# Tuning a minibinder against a bacterial acetyltransferase

The target is a bacterial acetyltransferase, and the starting design is a helical minibinder of 86 residues. Every structure and outcome described here comes from a model's prediction, and none from an experiment.

Target sequence: MKLIFEPLRSTMERAAFACGEPALDAYLHRQARQDMDRAFATVIAACAYTDPEKIVGYYTLNAASIPLTDIPEDARRKMPRYSSIPAVCLGRLAVSREHQGKHMGTLLLIDALARSCRTELAWAVFFVEAKHDRAGDFYRKMMFQPFQDRPNSFWMHRKQAEAIVAKLRG

Starting design: SRVVDAAELEAQAELVILLQLNNPDTDLLEKLMKLLNSDDEDIRRRATDFFFRARREFIREHGPDAINDLKAFARYLNRALREEFQ

Folding the sequences together gives this model.
């Protein structure tokens, strides 16, 4: 299957999207376009090339700041002593039920990392909040680390993200 | 550049994660990564097909949960590559 990853378009079939998490479904249905228009989030949809209006999955990115104290002590020692760290937040990641069990979450995450590494804005940490233990297992497998005192929140240093992305074609 | 093959990207992404494991005796995985990233569409297709055949065989021999042992799969894949490149 050939995929297109692009900013959410008004012609894409948002109402038909169902991933099985009500909050993620409702967000795409009713809030995602508004967040984009107001610059609160970047919303990226994955669509099949042969059906470019049908959403296979989506994710959101937004600029964030995290306290230095959220970083584990051993990693913190390698960072400047600023109280806040510039970050990119993966706010949401959802896969249509039709495409679950086919590693689509990995493809969405890889696109999010690559897109974040192309920005000219500085950021040192890419992070995500896992909603469930299964989501936490996915992010750990993808080389993410837990925060110091935030259960179910995970982060990756920019250099790790760049190392992953640098090995990908294009 | 906006259109990606899902199978190629999946193989590339999974192999990148295996490469980050710092696993000994997986030197051929870098060679496979170069094939998966080739500018030649035919080379990319054959490398992608090899990756998924190896993954299917690994799962068939060890069960579906075995794929979660990334180090074991990385060693298996490297061994399969050694046989393929002979």
């Amino acid at each position: 299957m050939k995929l297109i990853f692009e900013p959410l378009r008004s012609t894409m079939e948002r109402a038909a999207f169902a991933c099985g998490e009500p909050a993620l479904d409702a967000y795409l249905h009713r809030q995602a376009r508004q967040d984009m228009d107001r610059a609160f989030a970047t919303v990226i949809a994955a669509c099949a090339y042969t059906d470019p209006e049908k959403i296979v999955g989506y994710y959101t990115l937004n600029a964030a700041s995290i306290p230095l104290t959220d970083i584990p002590e051993d990693a913190r020692r390698k960072m400047p002593r600023y109280s806040s760290i510039p970050a990119v937040c993966l706010g949401r990641l959802a896969v249509s039920r039709e495409h679950q069990g086919k590693h689509m979450g990995t493809l969405l995450l890889i696109d999010a990392l690559a897109r974040s590494c192309r920005t000219e804005l500085a950021w040192a940490v890419f992070f995500v909040e896992a909603k469930h233990d299964r989501a936490g297992d996915f992010y750990r497998k993808m080389m993410f680390q837990p925060f110091q005192d935030r259960p179910n929140s995970f982060w990756m240093h920019r250099k790790q993200a760049e190392a992953i992305v640098a090995k990908l074609r294009g | 550049s906006r259109v990606v093959d899902a199978a190629e990207l999946e193989a590339q992404a999974e192999l990148v994660i295996l490469l980050q494991l710092n696993n000994p005796d997986t030197d051929l995985l870098e060679k496979l990564m170069k094939l998966l990233n080739s500018d030649d569409e035919d080379i990319r297709r054959r490398a992608t097909d090899f990756f998924f055949r190896a993954r299917r065989e690994f799962i068939r021999e060890h069960g579906p949960d075995a794929i979660n042992d990334l180090k074991a799969f990385a060693r298996y894949l490297n061994r399969a590559l050694r046989e393929e490149f002979q």

The binder's opening loop runs along the target's N-terminus, with backbone hydrogen bonds from Val4 to target Leu3 and from Ala6 to target Met1. Helix 1 follows, laying Leu9, Ala13, Val16 and Ile17 on a largely hydrophobic patch that includes target Leu107, Ile110, Met142, Met143 and Ile164. Binder helix 2 meets target Lys167 and Arg169, while binder Asn68 and Leu70 reach target Lys141.

Each mutant carries one or more swaps in the binder and is compared with the working design, the best so far.

## 1. L21S

Binder Leu21 lies in the loop after helix 1 and makes no lasting contact with the target. With serine there, predicted binding is reduced, so the starting design stays.

Ser21 is no more engaged, but binder Asp5 loses its salt bridge to target Lys2 and binder Ile17 leaves target Met143. The leucine may help position helix 1 from within the binder.

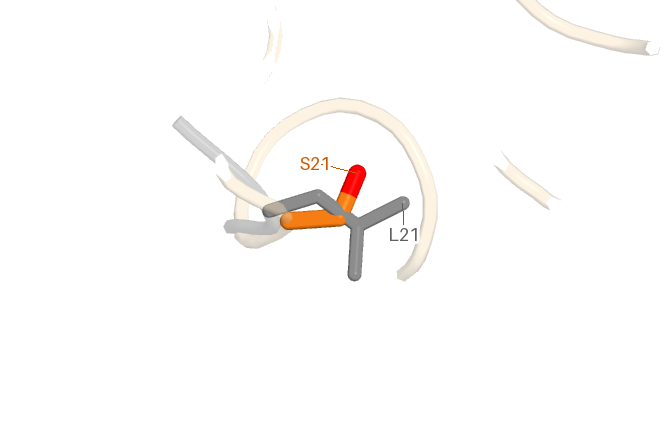
The L21S swap, with the old side chain gray and the new one orange; target residues, blue in these close-ups, are too distant to appear here. Throughout, dashed lines are the polar contacts of just the one model drawn; the text follows the consensus of the predictions, so the two can differ.

## 2. E10M

Glu10, on binder helix 1, rests against target His103. The methionine mutant is predicted to bind worse and is set aside.

Met10 keeps His103 and also reaches target Thr106 and Leu107. At target Lys167, binder Met33 gains contact while binder Glu30 loses its salt bridge. That loss may contribute, and touching more residues evidently does not guarantee a better result.

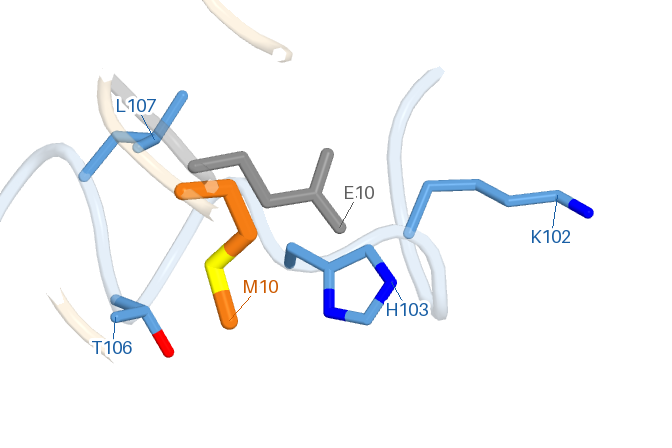
E10M beside target Lys102, His103, Thr106 and Leu107.

## 3. V16I

Binder Val16, in helix 1, nestles against target Ile164, Lys167 and Leu168. Isoleucine makes the design far less likely to bind, by the model, and valine stays.

Ile16 has the same neighbors. Elsewhere, binder Arg2 gains a backbone hydrogen bond to target Phe5, binder Met33 meets target Lys167, and binder Asp5 loses its salt bridge. The site is plausibly tight, so that an extra methylene shifts the helix.

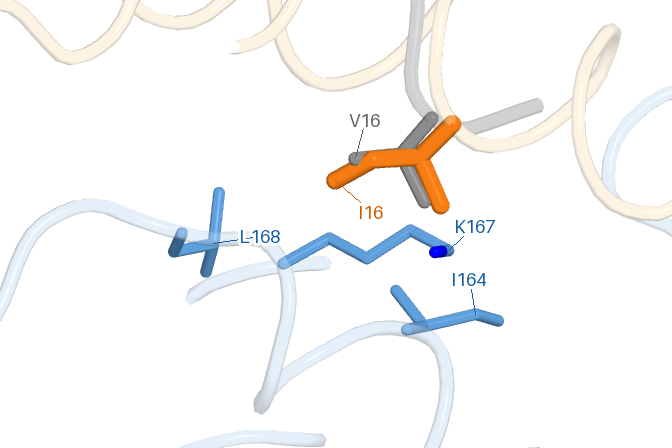
V16I with target Ile164, Lys167 and Leu168.

## 4. R44K

Arg44, on binder helix 3, lies against target Arg169, bringing like charges together. Lysine is predicted to be neutral and is not adopted.

Lys44 has no stable target contact. Relief from repulsion may offset the lost packing, or the pairing may simply matter little.

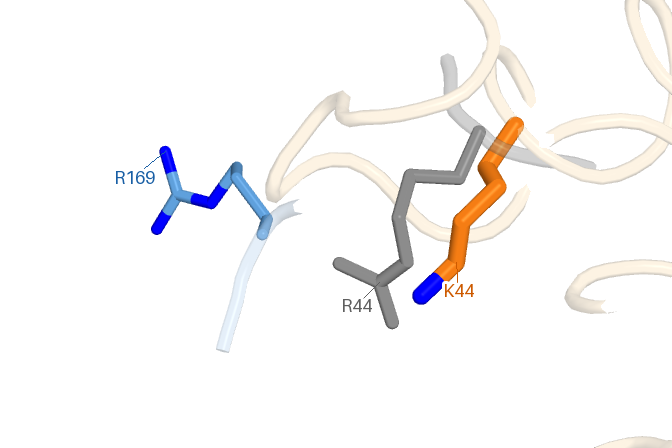
R44K near target Arg169.

## 5. M33E

Met33, on binder helix 2, only grazes target Lys167. Glutamate is predicted to be strongly deleterious, and the swap is dropped.

Glu33 also just brushes the lysine, and binder Glu30 loses its salt bridge to it. Binder Val16 leaves target Leu168, while binder Leu9 picks up target Ile110 and Leu168. Perhaps a charge in place of a hydrophobic side chain disturbs how the binder's helices sit together.

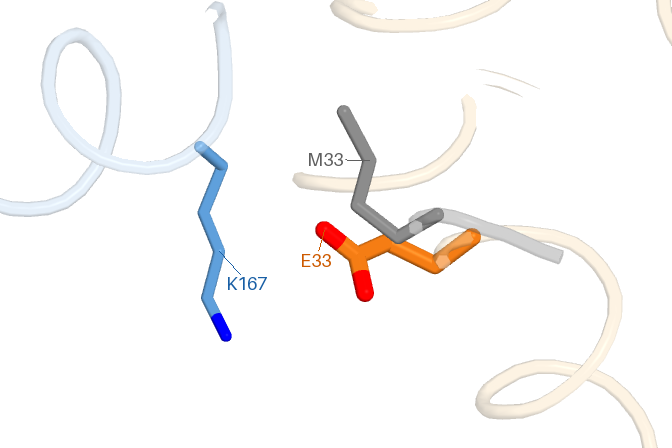
M33E near target Lys167.

## 6. R44E

This swap reverses the charge of binder Arg44, which leans on target Arg169. Predicted binding is sharply reduced, so arginine remains.

The model cannot place this mutant with confidence, leaving no contacts to interpret. Since lysine is tolerated, the binder itself may need a positive charge here, however appealing a salt bridge to the target looks.

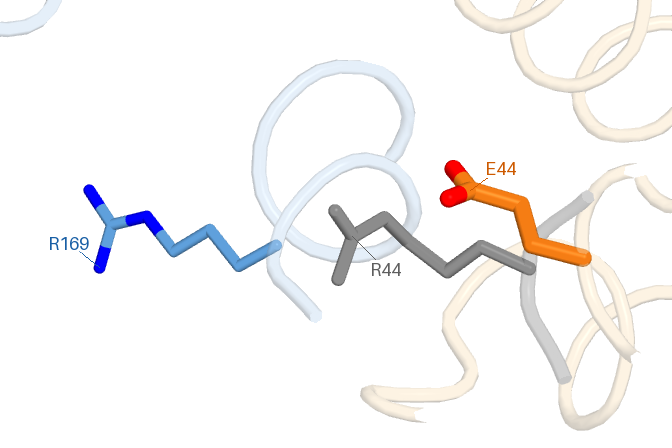
R44E with target Arg169.

## 7. A6M

Binder Ala6 begins helix 1, touching target Leu3 and making a backbone hydrogen bond to target Met1. The methionine mutant is far inferior by the score and is discarded.

No reliable binding pose emerges. The likely cause is crowding, since backbones close enough to hydrogen-bond can leave little room for a long side chain.

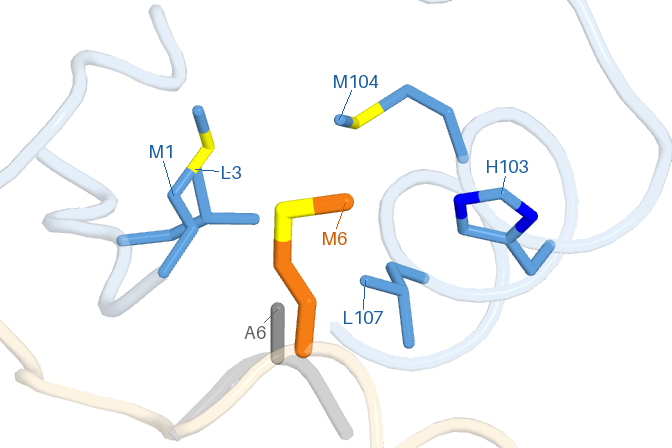
A6M among target Met1, Leu3, His103, Met104 and Leu107.

## 8. E10F and K34R

Binder Glu10 contacts target His103, while Lys34, on binder helix 2, has no steady partner on the target. This mutant is predicted to bind better and becomes the working design.

Phe10 covers target His103 and Thr106, and Arg34 stays uninvolved. Binder Glu14 gains a salt bridge to target Lys141, although binder Arg55 also nears that positive charge. The Val16 contact with target Leu168 and the Glu30 salt bridge disappear, so losing that bridge need not be costly. A flat ring may suit this surface better than flexible methionine, but neither swap can be credited alone.

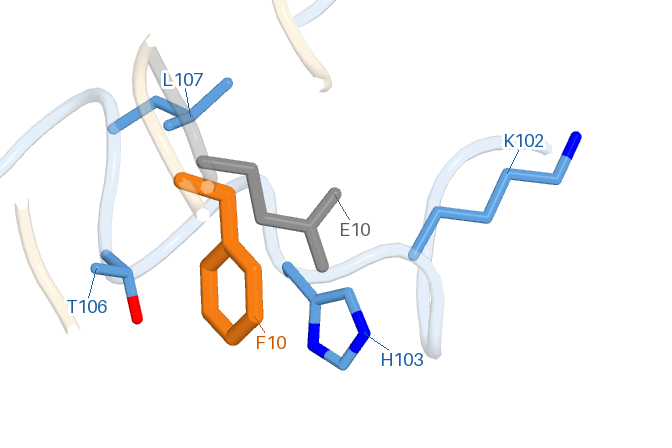
E10F beside target Lys102, His103, Thr106 and Leu107.

## 9. R2N and V3F

Both swaps fall in the binder's opening loop. Arg2 skims target Leu3, Ile4, Phe5, Arg169 and Gly170, and Val3 sits against target Lys2, Ile4 and Tyr49. By the model, the mutant is much less likely to bind, and both swaps are dropped.

Asn2 brushes only Leu3 and Ile4, while Phe3 keeps Lys2 and Tyr49 but loses Ile4. Compact, beta-branched valine may fit this extended segment better, though either swap could be responsible.

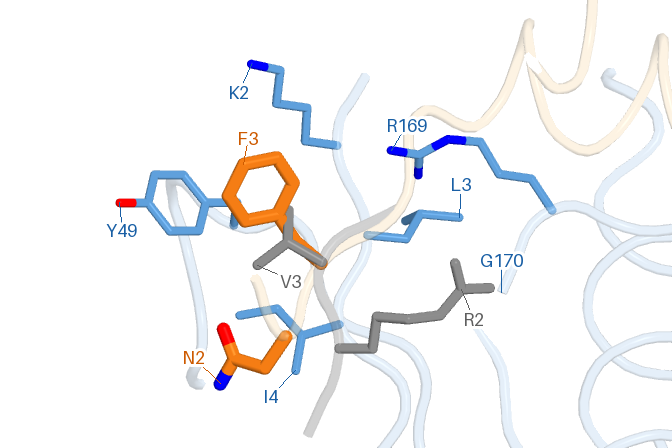
V3F and R2N with target Lys2, Leu3, Ile4, Tyr49, Arg169 and Gly170.

## 10. F10Y and Q12A

On binder helix 1, Phe10 lies over target His103 and Thr106, and Gln12 lightly touches target Leu168 and Arg169. Predicted binding is essentially unchanged, so the working design stands.

Tyr10 keeps the same partners, Ala12 grazes only Leu168, and binder Val16 regains contact with Leu168. Unless the effects cancel, either ring serves at position 10 and Gln12 contributes little.

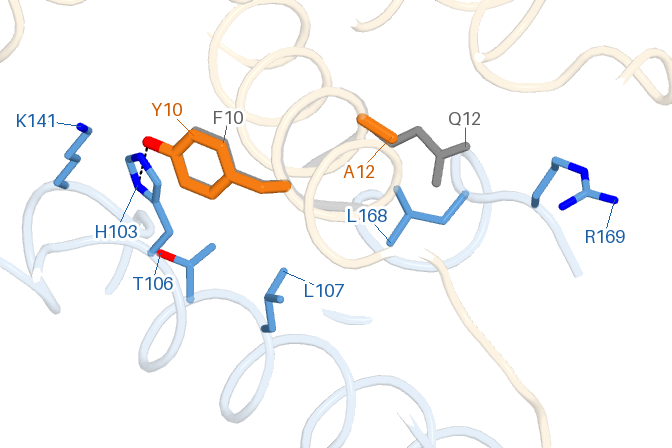
F10Y and Q12A with target His103, Thr106, Leu107, Lys141, Leu168 and Arg169.

## 11. S1V

Ser1, the binder's first residue, makes glancing contact with target Ile4, Phe5 and Glu6. Valine is predicted to be neutral and is not kept.

Val1 settles against target Ile4, but a chain end is probably too mobile to profit from a small hydrophobic contact.

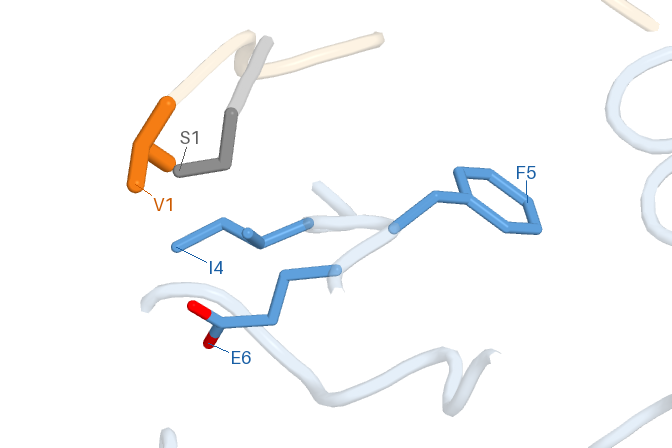
S1V beside target Ile4, Phe5 and Glu6.

## 12. R2I

Binder Arg2 loosely touches both the target's first strand and its C-terminal Arg169 and Gly170. The isoleucine mutant is about equal by the score, and arginine stays.

Ile2 only brushes target Leu3 and Ile4, and binder Glu30 recovers its salt bridge to target Lys167. Arginine thus seems dispensable, which casts suspicion on V3F in mutant 9 without proving it the cause.

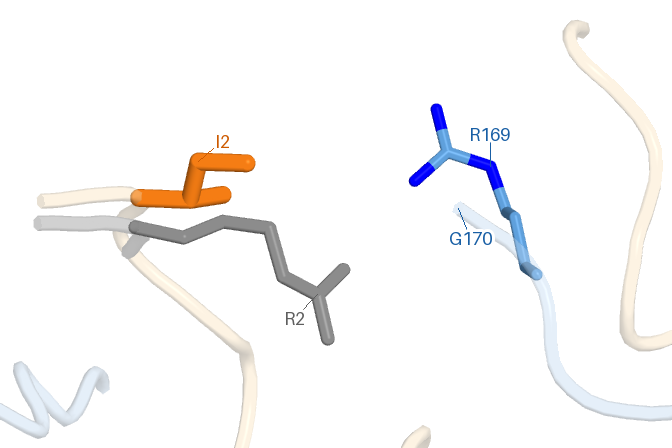
R2I near target Arg169 and Gly170.

## 13. V4I

Val4, in the binder's opening loop, hydrogen-bonds to the backbone of target Leu3 and packs against Leu3 and Phe5. With isoleucine, the design is predicted to bind about as well, and valine is retained.

Ile4 preserves the hydrogen bond and the Phe5 contact but no longer packs against Leu3. Either beta-branched residue seems able to support the backbone pairing.

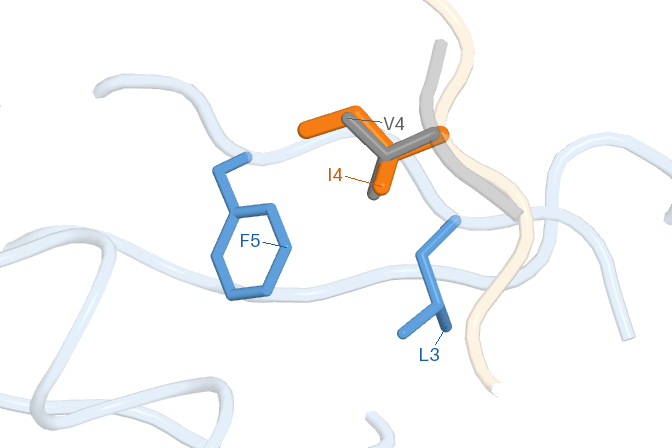
V4I against target Leu3 and Phe5.

## 14. I67T

Ile67, in the loop before binder helix 4, scarcely reaches target Lys141. Threonine is predicted to be beneficial and joins the working design.

Thr67 forms a hydrogen bond to Lys141. Threonine keeps the branched shape while adding a hydroxyl, which probably suits a charged neighbor better than hydrocarbon does.

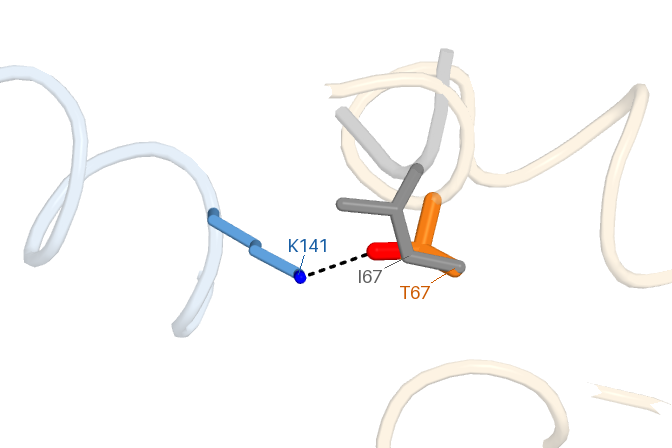
I67T beside target Lys141.

## 15. Q20H and S38W

Gln20, on binder helix 1, hydrogen-bonds to target Gln160 and lies against target Ala163 and Ile164. Binder Ser38, in a loop, just touches target Arg169. The mutant is predicted to bind much worse, and neither swap is kept.

His20 retains the hydrogen bond but trades Ala163 and Ile164 for target Met143, and binder Ile17 also loses Ile164. Trp38 hardly engages Arg169 despite its size. Poorer packing around Ile164 may explain the drop, but the two swaps cannot be separated.

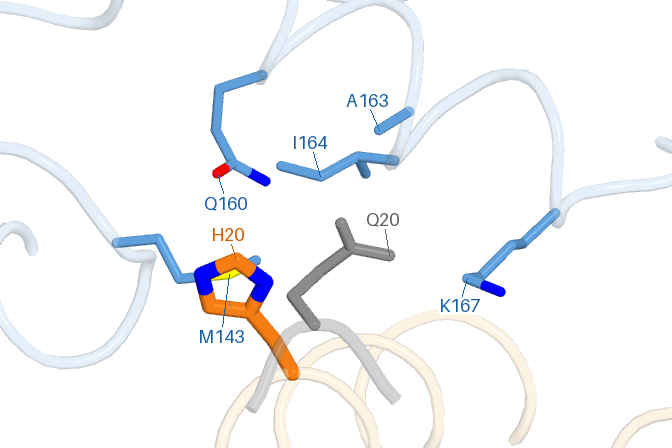
Q20H among target Met143, Gln160, Ala163, Ile164 and Lys167.

## 16. V16A

In the working design, binder Val16 presses on target Ile164 and Lys167. With alanine, predicted binding is improved, and the swap is carried forward.

Ala16 keeps only Lys167, which binder Met33 now contacts too, while binder Asp39 loses a salt bridge to target Arg169. Together with the large penalty for isoleucine, this suggests a cramped site where a smaller side chain lets the helix seat more comfortably.

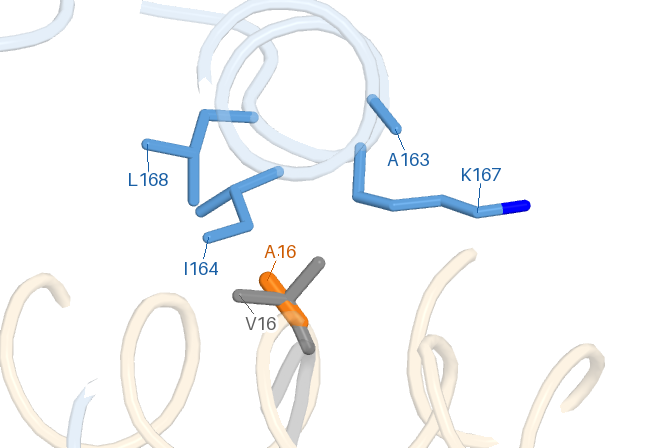
V16A with target Ala163, Ile164, Lys167 and Leu168.

## The final design

The best design overall carries E10F, V16A, K34R and I67T. It is predicted to bind far better than the starting design, and the model is confident in its interface.

Final design: SRVVDAAELFAQAELAILLQLNNPDTDLLEKLMRLLNSDDEDIRRRATDFFFRARREFIREHGPDATNDLKAFARYLNRALREEFQ

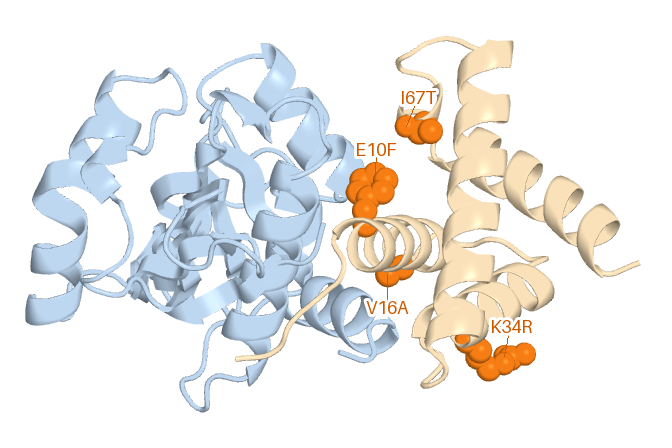
The final complex, with the target pale blue, the binder pale orange and the side chains that differ from the start shown as orange spheres.

## What this target wants from a binder

The predictions favor an opening loop paired with the target's N-terminal backbone, with valine at binder position 3, valine or isoleucine at 4, and small alanine at 6. Along helix 1, binder Leu9, Ala13 and Ile17 cover the hydrophobic patch, though these positions were never varied. An aromatic ring at 10 appears to suit target His103 and Thr106, alanine is preferred at 16, and binder Gln20 combines packing with a hydrogen bond to target Gln160.

At the rim, the model favors a hydroxyl at binder position 67 for target Lys141, which also pairs with binder Glu14. Target Lys167 is held by binder Glu30, Met33 and Asn37, among others. Binder positions 1 and 2 offer little predicted gain.

The predictions argue against extra bulk at binder positions 6 and 16, methionine at 10, and serine in place of Leu21. They also disfavor glutamate at 33 or 44, even though positive target residues lie nearby.